Researcher: Which part of the target does the binder cover? The target is a type II toxin-antitoxin system toxin of the PemK/MazF family, possibly one domain of it, and the binder is an 88-residue minibinder.

Target sequence: MKPGRASPTPNRWPTTPTGSHSTLVTTPHNRSARGEVWLAQVDKPRPVVVLTRDPLAGMLNAVIAAPVTSTIRGLSTEVTVGPRDGVRRESVANLDNVQLVPRTRLIRRVGRVRPETIAAICRALAIATGCQP

Starting binder sequence: QSIIDRIEELIKAIEKAAKSKGGNPKIERAIEIAKSYIKKFKKSGGKISKKTVRLFEVAVFLIIEEIFSDDPKAFSKLIELAESIIEQ

Predicted starting complex, target first:
């Protein structure tokens, strides 16, 4: 004897919104990846470098990102980025201002930094957060 | 519930989930760093700059990302706790 618990048989997929989205959003964002440069609405629209590791960068409600600024102070927490990365002019990723950026604030991808730039960013982030090995 | 209490709850949840990962020097160092922020917050009497709080939040997300990216249950639970701290 088995309890009769038949699921409703809609077409192929349930498309009904549920209330479960409010706790953790796991909606895939498969185009946001670590090292990508996105125009993002932070204090104003500005480029940010996505630092969240893959595949999480496409899945989380917010990503860790370093804002890009053309104000260069020469600090160990700054990492050079430029036109090859999708930024109009020579700038720095400012790890002293690293922050969580909601996924909904990512407007469009404008580029991607090189792997050695990611390594430099990780070192600068360790300095900025006090997370030194 | 104070922010310090919520941060301590998060770190305990991370430590508990991390036990299932075994001894990992990166995990141990990450937890030590998070606990050092708690000590700073307690010593300051809550006079921590917004920049320091923001950096702490990022550090916590980095820890969760590094340790639990392959454990969806622990990851989801810890992200939920971390988001509740951020949304204050």
């Amino acid at each position: 004897m088995k309890p009769g618990r038949a699921s409703p048989t809609p077409n192929r997929w349930p498309t009904t919104p549920t209330g479960s989205h409010s706790t953790l959003v796991t909606t895939p964002h498969n185009r946001s990846a670590r090292g990508e440069v996105w125009l993002a609405q932070v204090d104003k629209p500005r480029p940010v470098v996505v630092l969240t590791r893959d595949p999480l960068a496409g899945m989380l409600n917010a990503v860790i990102a370093a804002p890009v600024t053309s104000t260069i102070r020469g600090l160990s927490t700054e990492v050079t980025v430029g036109p090859r990365d999708g930024v109009r002019r020579e700038s720095v990723a400012n790890l002293d201002n690293v922050q969580l950026v909601p996924r909904t604030r990512l407007i469009r991808r404008v580029g991607r930094v090189r792997p050695e730039t990611i390594a430099a960013i990780c070192r600068a982030l360790a300095i900025a957060t006090g997370c030194q090995p | 519930q104070s922010i310090i209490d919520r941060i301590e709850e998060l770190i305990k949840a991370i430590e508990k989930a991390a036990k299932s990962k075994g001894g990992n020097p990166k995990i141990e160092r990450a937890i030590e760093i998070a606990k050092s922020y708690i000590k700073k917050f307690k010593k300051s009497g809550g006079k921590i700059s917004k920049k320091t709080v923001r950096l702490f939040e990022v550090a916590v997300f980095l820890i969760i990302e590094e340790i639990f990216s392959d454990d969806p249950k622990a990851f989801s639970k810890l992200i939920e706790l971390a988001e509740s701290i951020i949304e204050q």

Modeller: It covers a largely greasy patch where helices, strands and loops meet. The target's P55, L56, M59 and L60 form one side; I64, V98, Q99 and L100 lie across strands and a loop; A128, T129 and C131 sit near the chain's end. R53 and D96 add opposite charges. Shapes and binding effects here are all calculated; no experiment stands behind them. The starting binder has no confidently placed complex, so its contacts can't yet be read.

Researcher: Start with E80K, on the binder's helix 4. What does reversing that charge do?

Modeller: It is predicted to be tolerated, with no real change, and the current lead stays the starting design. E80 has no reliable placement to compare, and K80 has no steady contact with the target. A side chain that touches little probably has little to say about binding.

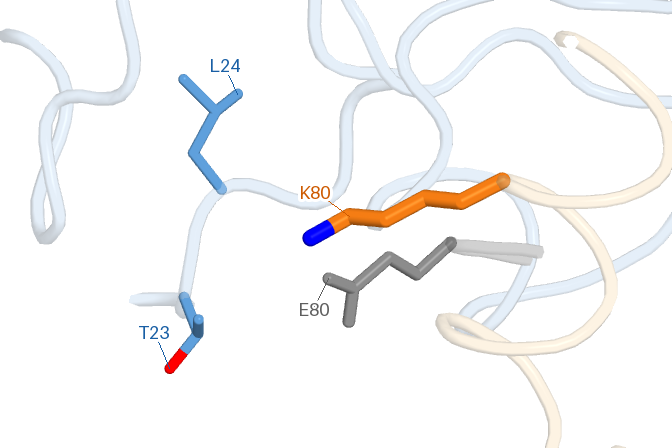
Binder substitution E80K near target residues T23 and L24, with the old side chain gray, the new one orange and the target blue. These views use one predicted model apiece and draw its polar contacts as dashes; the discussion ignores those that don't recur across predictions.

Researcher: Next, a mutant with four substitutions: R29Y on helix 2, and R54P, F61S and E65R on helix 3.

Modeller: It is a poorer predicted binder than the current lead, which is kept. Neither version is placed confidently, so no contact explains the loss. Proline is a poor fit inside a helix, so R54P may disturb helix 3, but the four changes can't be separated.

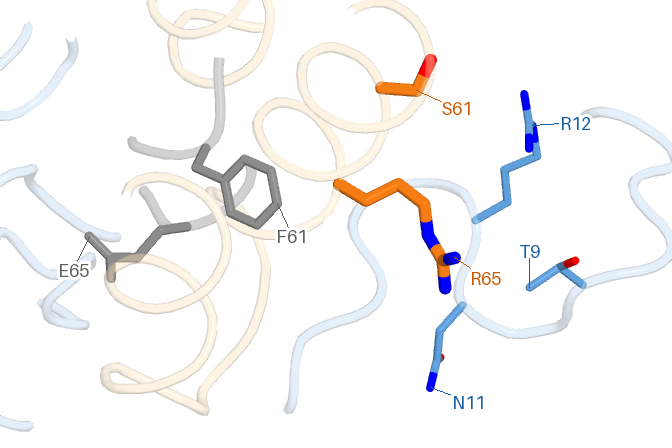
Binder substitutions E65R and F61S near target residues T9, N11 and R12, with the old binder laid onto the new pose.

Researcher: And A30S on helix 2 with E65G and I67V on helix 3 and I79V on helix 4?

Modeller: A predicted loss, so the starting design remains the lead. Again there is no dependable interface before or after. Glycine loosens helices, which makes E65G one plausible contributor, though nothing here isolates it from the other three.

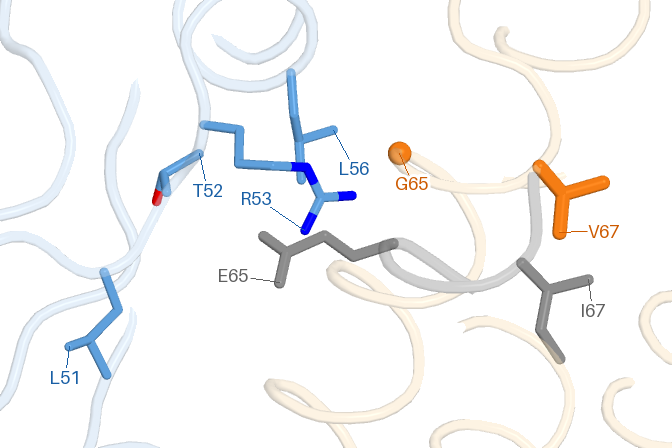
Binder substitutions E65G and I67V near target residues L51, T52, R53 and L56.

Researcher: Take K51Y alone, then, at helix 3. It swaps a positive charge for an aromatic ring.

Modeller: The mutant is inferior by the score and is not carried forward. With a single substitution, the loss belongs to K51Y. Losing the positive charge may be the cost, but without a trusted pose the contacts can't confirm it.

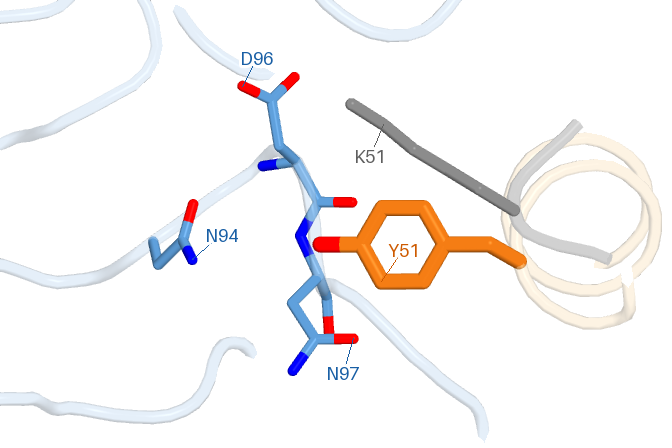
Binder substitution K51Y near target residues N94, D96 and N97.

Researcher: Does K51Y fare differently in company? This mutant adds F61G and E66K on helix 3, and F75Y on helix 4.

Modeller: No, the modelled interaction gets weaker, and the lead is unchanged. The model still offers no firm contacts on either side of the comparison. K51Y is already unfavorable alone, so it may contribute here; the shares of the other three are unknown.

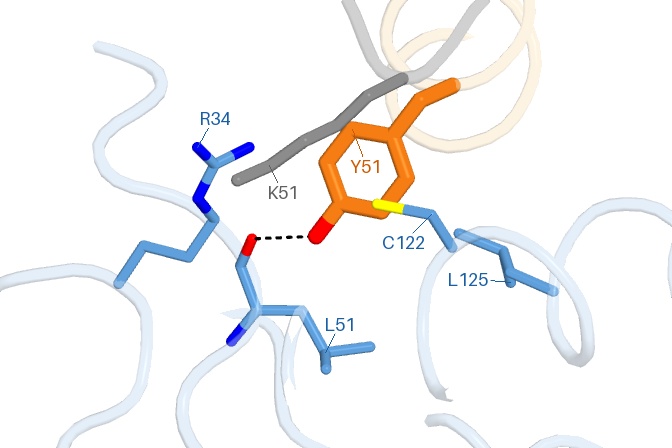
Binder substitution K51Y near target residues R34, L51, C122 and L125, with the old binder laid onto the new pose.

Researcher: Now R54H, A59Q and F61N on helix 3, with I79V on helix 4.

Modeller: This combination is predicted to be damaging, so the starting design stays in front. No placement is reliable enough to show what was lost. F61N replaces a large greasy ring with a small polar group, a likely handicap on a greasy surface, but the blame can't be assigned.

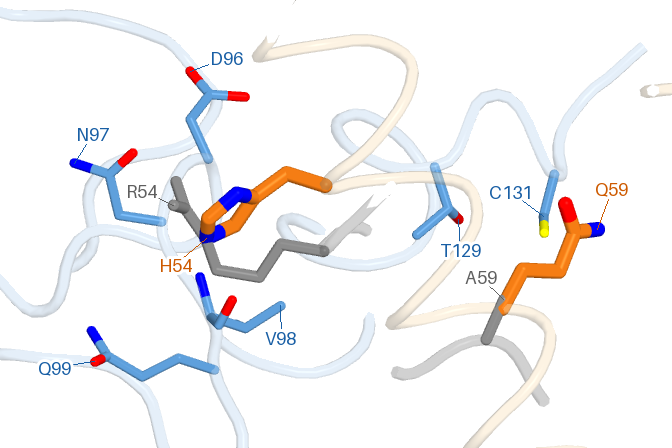
Binder substitutions R54H and A59Q near target residues D96, N97, V98, Q99, T129 and C131.

Researcher: What about F75M by itself, on helix 4?

Modeller: The score hardly moves, and the lead stays as it was. The contacts remain unreadable in both versions. Methionine is also large and greasy, which may be why the exchange is tolerated.

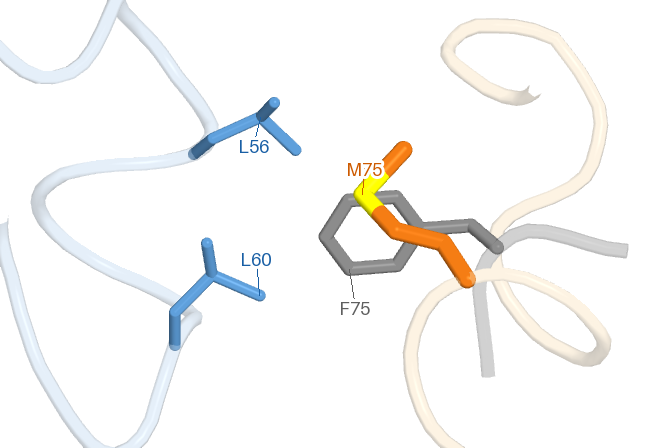
Binder substitution F75M near target residues L56 and L60.

Researcher: And A30S alone, adding one small hydroxyl on helix 2?

Modeller: It is a better predicted binder, and S30 is carried forward in a new current lead. The complex can now be placed with confidence, yet S30 itself has no steady contact with the target. The contacts therefore don't explain the gain.

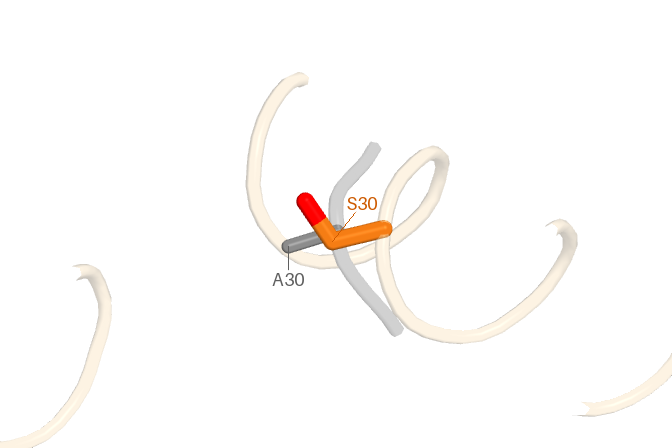
Binder substitution A30S on helix 2, with no target residue close enough to be drawn.

Researcher: With contacts to read at last, try L55M on helix 3.

Modeller: A large predicted loss; L55 is kept. In the lead, L55 only grazes the target's L95, D96, V98, A128 and T129. M55 has no confident placement. Both side chains are greasy, and such light contacts don't account for so big a drop.

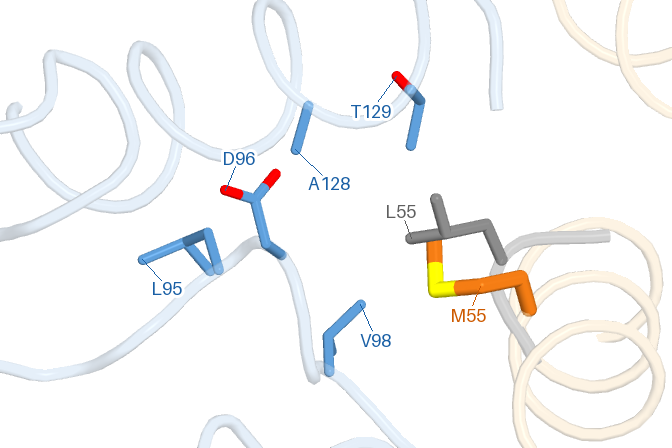
Binder substitution L55M near target residues L95, D96, V98, A128 and T129.

Researcher: Next come R54Q and E65S on helix 3, D70I in a loop and P72M on helix 4, all together.

Modeller: The mutant is far inferior by the score, and the S30 design remains the lead. There, R54 rests against the target's Q99, and E65 against R53 and L56, while D70 and P72 lack steady contacts. The mutant loses its reliable pose. E65S removes a negative charge beside R53, a possible part of the loss.

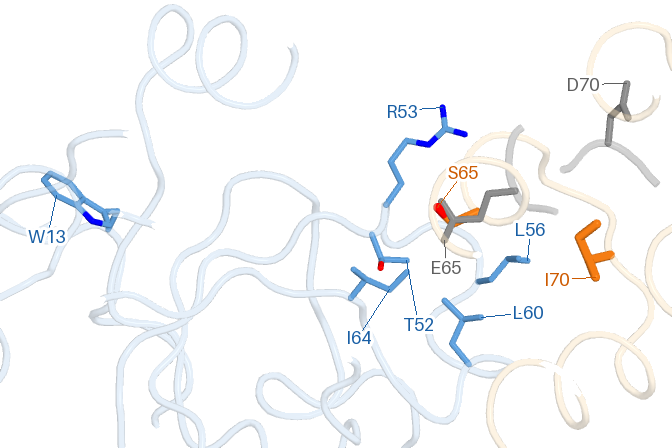
Binder substitutions E65S and D70I near target residues W13, T52, R53, L56, L60 and I64.

Researcher: Another set: R54A, E57D and E65V on helix 3, plus F75L on helix 4.

Modeller: The modelled interaction gets much weaker, so none of these is kept. Before the change, R54 lies on Q99, E57 lightly meets L100, E65 sits against R53 and L56, and F75 covers L56 and L60. None of these contacts can be trusted afterward. R54A shortens a side chain that reaches Q99, which may hurt, but the four effects are entangled.

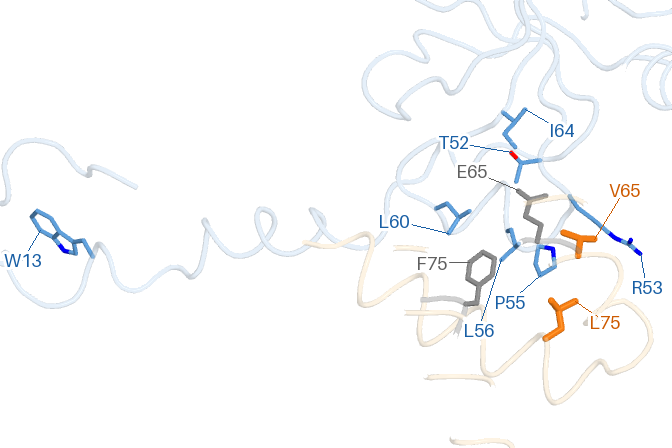
Binder substitutions E65V and F75L near target residues W13, T52, R53, P55, L56, L60 and I64.

Researcher: Then R29V and I33M on helix 2, with E66Q on helix 3?

Modeller: That is strongly damaging by prediction, and the lead holds. R29 has slight contact with the target's Q132 and P133, I33 nestles against C131, and E66 forms a salt bridge with R53. The new side chains have no confident pose. Q66 is uncharged and can't keep that salt bridge, a likely but unisolated cost.

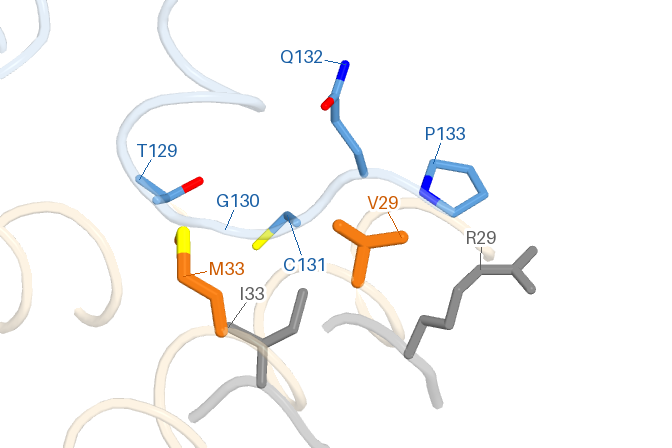
Binder substitutions I33M and R29V near target residues T129, G130, C131, Q132 and P133.

Researcher: How about K51R on helix 3 with F75M and S76R on helix 4?

Modeller: A large predicted gain, and all three join S30 in the new current lead. K51 only skims D96 and N97; R51 packs against D96 and forms a salt bridge with it. M75 contacts P55, L56 and M59, where F75 met L56 and L60. R76 gains contact with M59, where S76 had nothing steady. The binder also shifts: R54 gains an H-bond to N97, F61 meets L60 and L62 meets C131. The new charge pair probably helps, but the credit is shared.

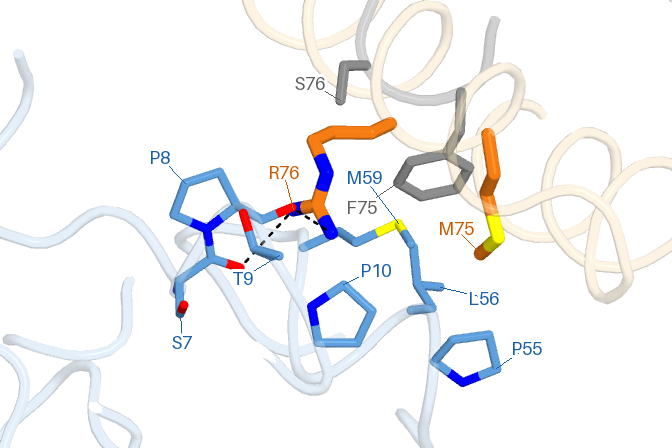
Binder substitutions F75M and S76R near target residues S7, P8, T9, P10, P55, L56 and M59.

Researcher: From there, V58I on helix 3 with M75L and E80Y on helix 4?

Modeller: The result is a far poorer predicted binder, and the lead keeps V58, M75 and E80. V58 packs on I64, V98 and Q99; M75 on P55, L56 and M59; E80 has no steady contact. Confidence in the pose disappears. Isoleucine is bulkier than valine and may crowd its spot, though the three changes aren't separated.

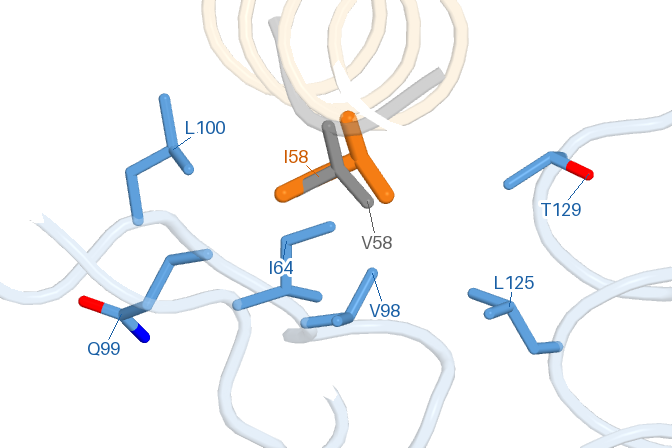
Binder substitution V58I near target residues I64, V98, Q99, L100, L125 and T129.

Researcher: Now I79V alone, a slight trim on helix 4.

Modeller: It is predicted to be tolerated, with about equal standing, so I79 stays in the lead. I79 touches L56, M59 and L60; V79 gives up L56 but keeps the other two. Valine is smaller yet still greasy, which plausibly preserves enough contact.

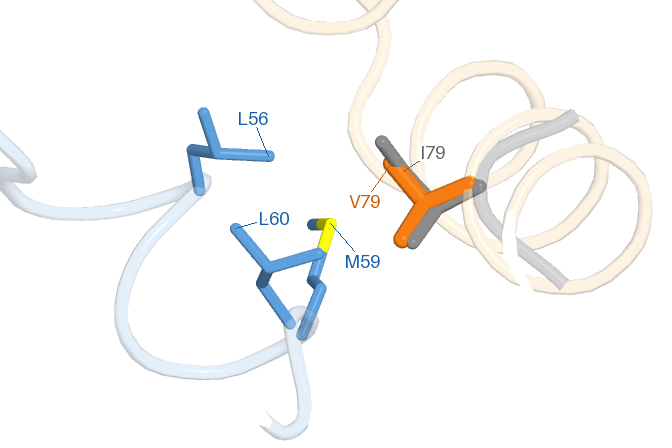
Binder substitution I79V near target residues L56, M59 and L60.

Researcher: Combine I79V with I7T on helix 1, L55K on helix 3 and P72K on helix 4. Does that change the picture?

Modeller: This mutant is superior by the score, and all four substitutions enter the current lead. K55 keeps the contact with A128 and adds a salt bridge with D96. K72 packs on P55 and M59, where P72 only brushed M59. V79 again drops L56, and position 7 has no steady contact in either form. Elsewhere, R54's H-bond to N97 and M75's contact with L56 are lost. The charge pair at D96 likely helps, but the gain belongs to the set.

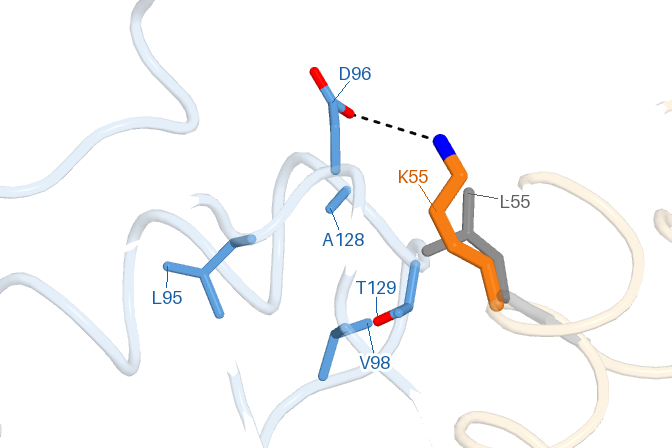
Binder substitution L55K near target residues L95, D96, V98, A128 and T129.

Researcher: Would an aromatic ring serve better there? Try K55Y.

Modeller: It is a predicted loss, and K55 stays. Y55 packs on D96, V98 and A128 and H-bonds to D96, including its backbone, but the salt bridge is gone. Lysine's positive charge seems worth more beside D96 than tyrosine's extra contacts.

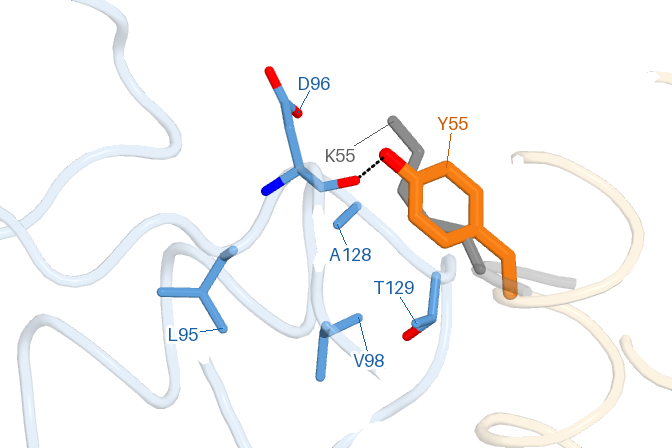
Binder substitution K55Y near target residues L95, D96, V98, A128 and T129.

Researcher: And I33A on helix 2 with R54N and E57K on helix 3?

Modeller: The mutant is inferior by the score, so the lead is unchanged. A33 swaps I33's packing on C131 for a faint touch at G130. N54 still meets Q99, K57 still meets L100 only lightly, and Y37 gains contact with T129. The smaller, less greasy A33 may be the weak point, but the substitutions came together.

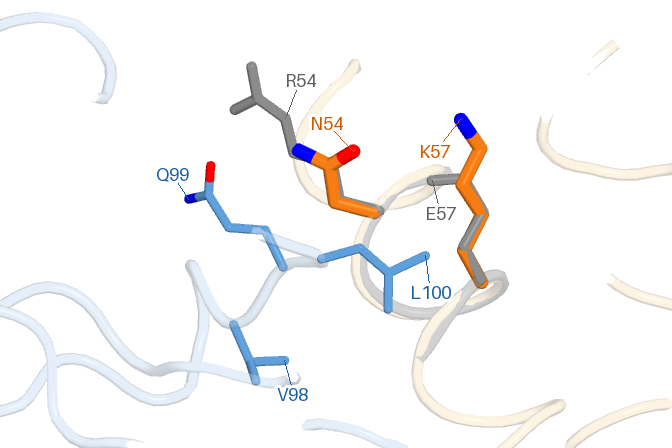
Binder substitutions R54N and E57K near target residues V98, Q99 and L100.

Researcher: So which design is best overall?

Modeller: The one carrying I7T, A30S, K51R, L55K, P72K, F75M, S76R and I79V. Its predicted gain over the start is large, and its modelled interface is confident.

Final binder sequence: QSIIDRTEELIKAIEKAAKSKGGNPKIERSIEIAKSYIKKFKKSGGKISKRTVRKFEVAVFLIIEEIFSDDKKAMRKLVELAESIIEQ

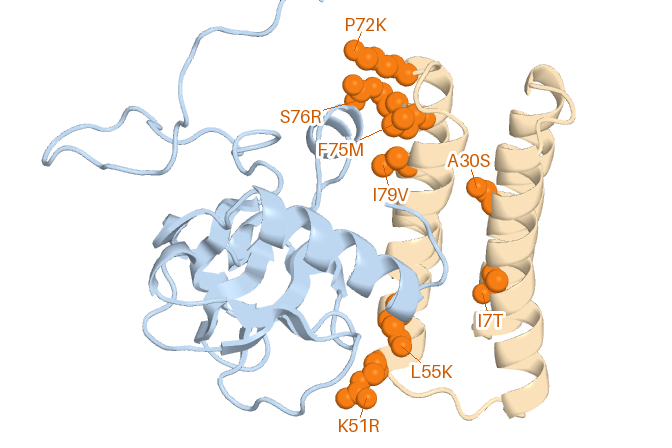
The whole final complex, with the target pale blue, the binder pale orange and the side chains that differ from the start as orange spheres.

Researcher: What does this target want from a binder?

Modeller: The predictions favor positive charge facing D96. K55 beats tyrosine in a direct comparison, and R51 arrives with a large shared gain, while K51Y loses even alone. Facing R53 they favor negative charge: E65 forms a salt bridge there, and every mutant that replaces it scores worse, though always in company.

The greasy patch around P55, L56, M59 and L60 favors flexible or greasy cover from helix 4: M75, V79, and the long side chains of K72 and R76. F75M and I79V are each neutral alone, so the exact greasy side chain can matter little. On helix 3, F61 covers L60 and L100, and V58 fits against I64, V98 and Q99; replacements at both lose, but only within groups. I33 at C131 carries the same doubt.

R54 against Q99 also looks worth keeping, with that caution. Y37 at T129, L62 at I64 and L125, and E83 at N61 contribute modelled contacts but were never varied. What the predictions advise against is an aromatic ring at 51 or 55, small or polar replacements for F61, and loss of the negative charge at 65. A30S is a reminder that a helpful substitution need not touch the target at all.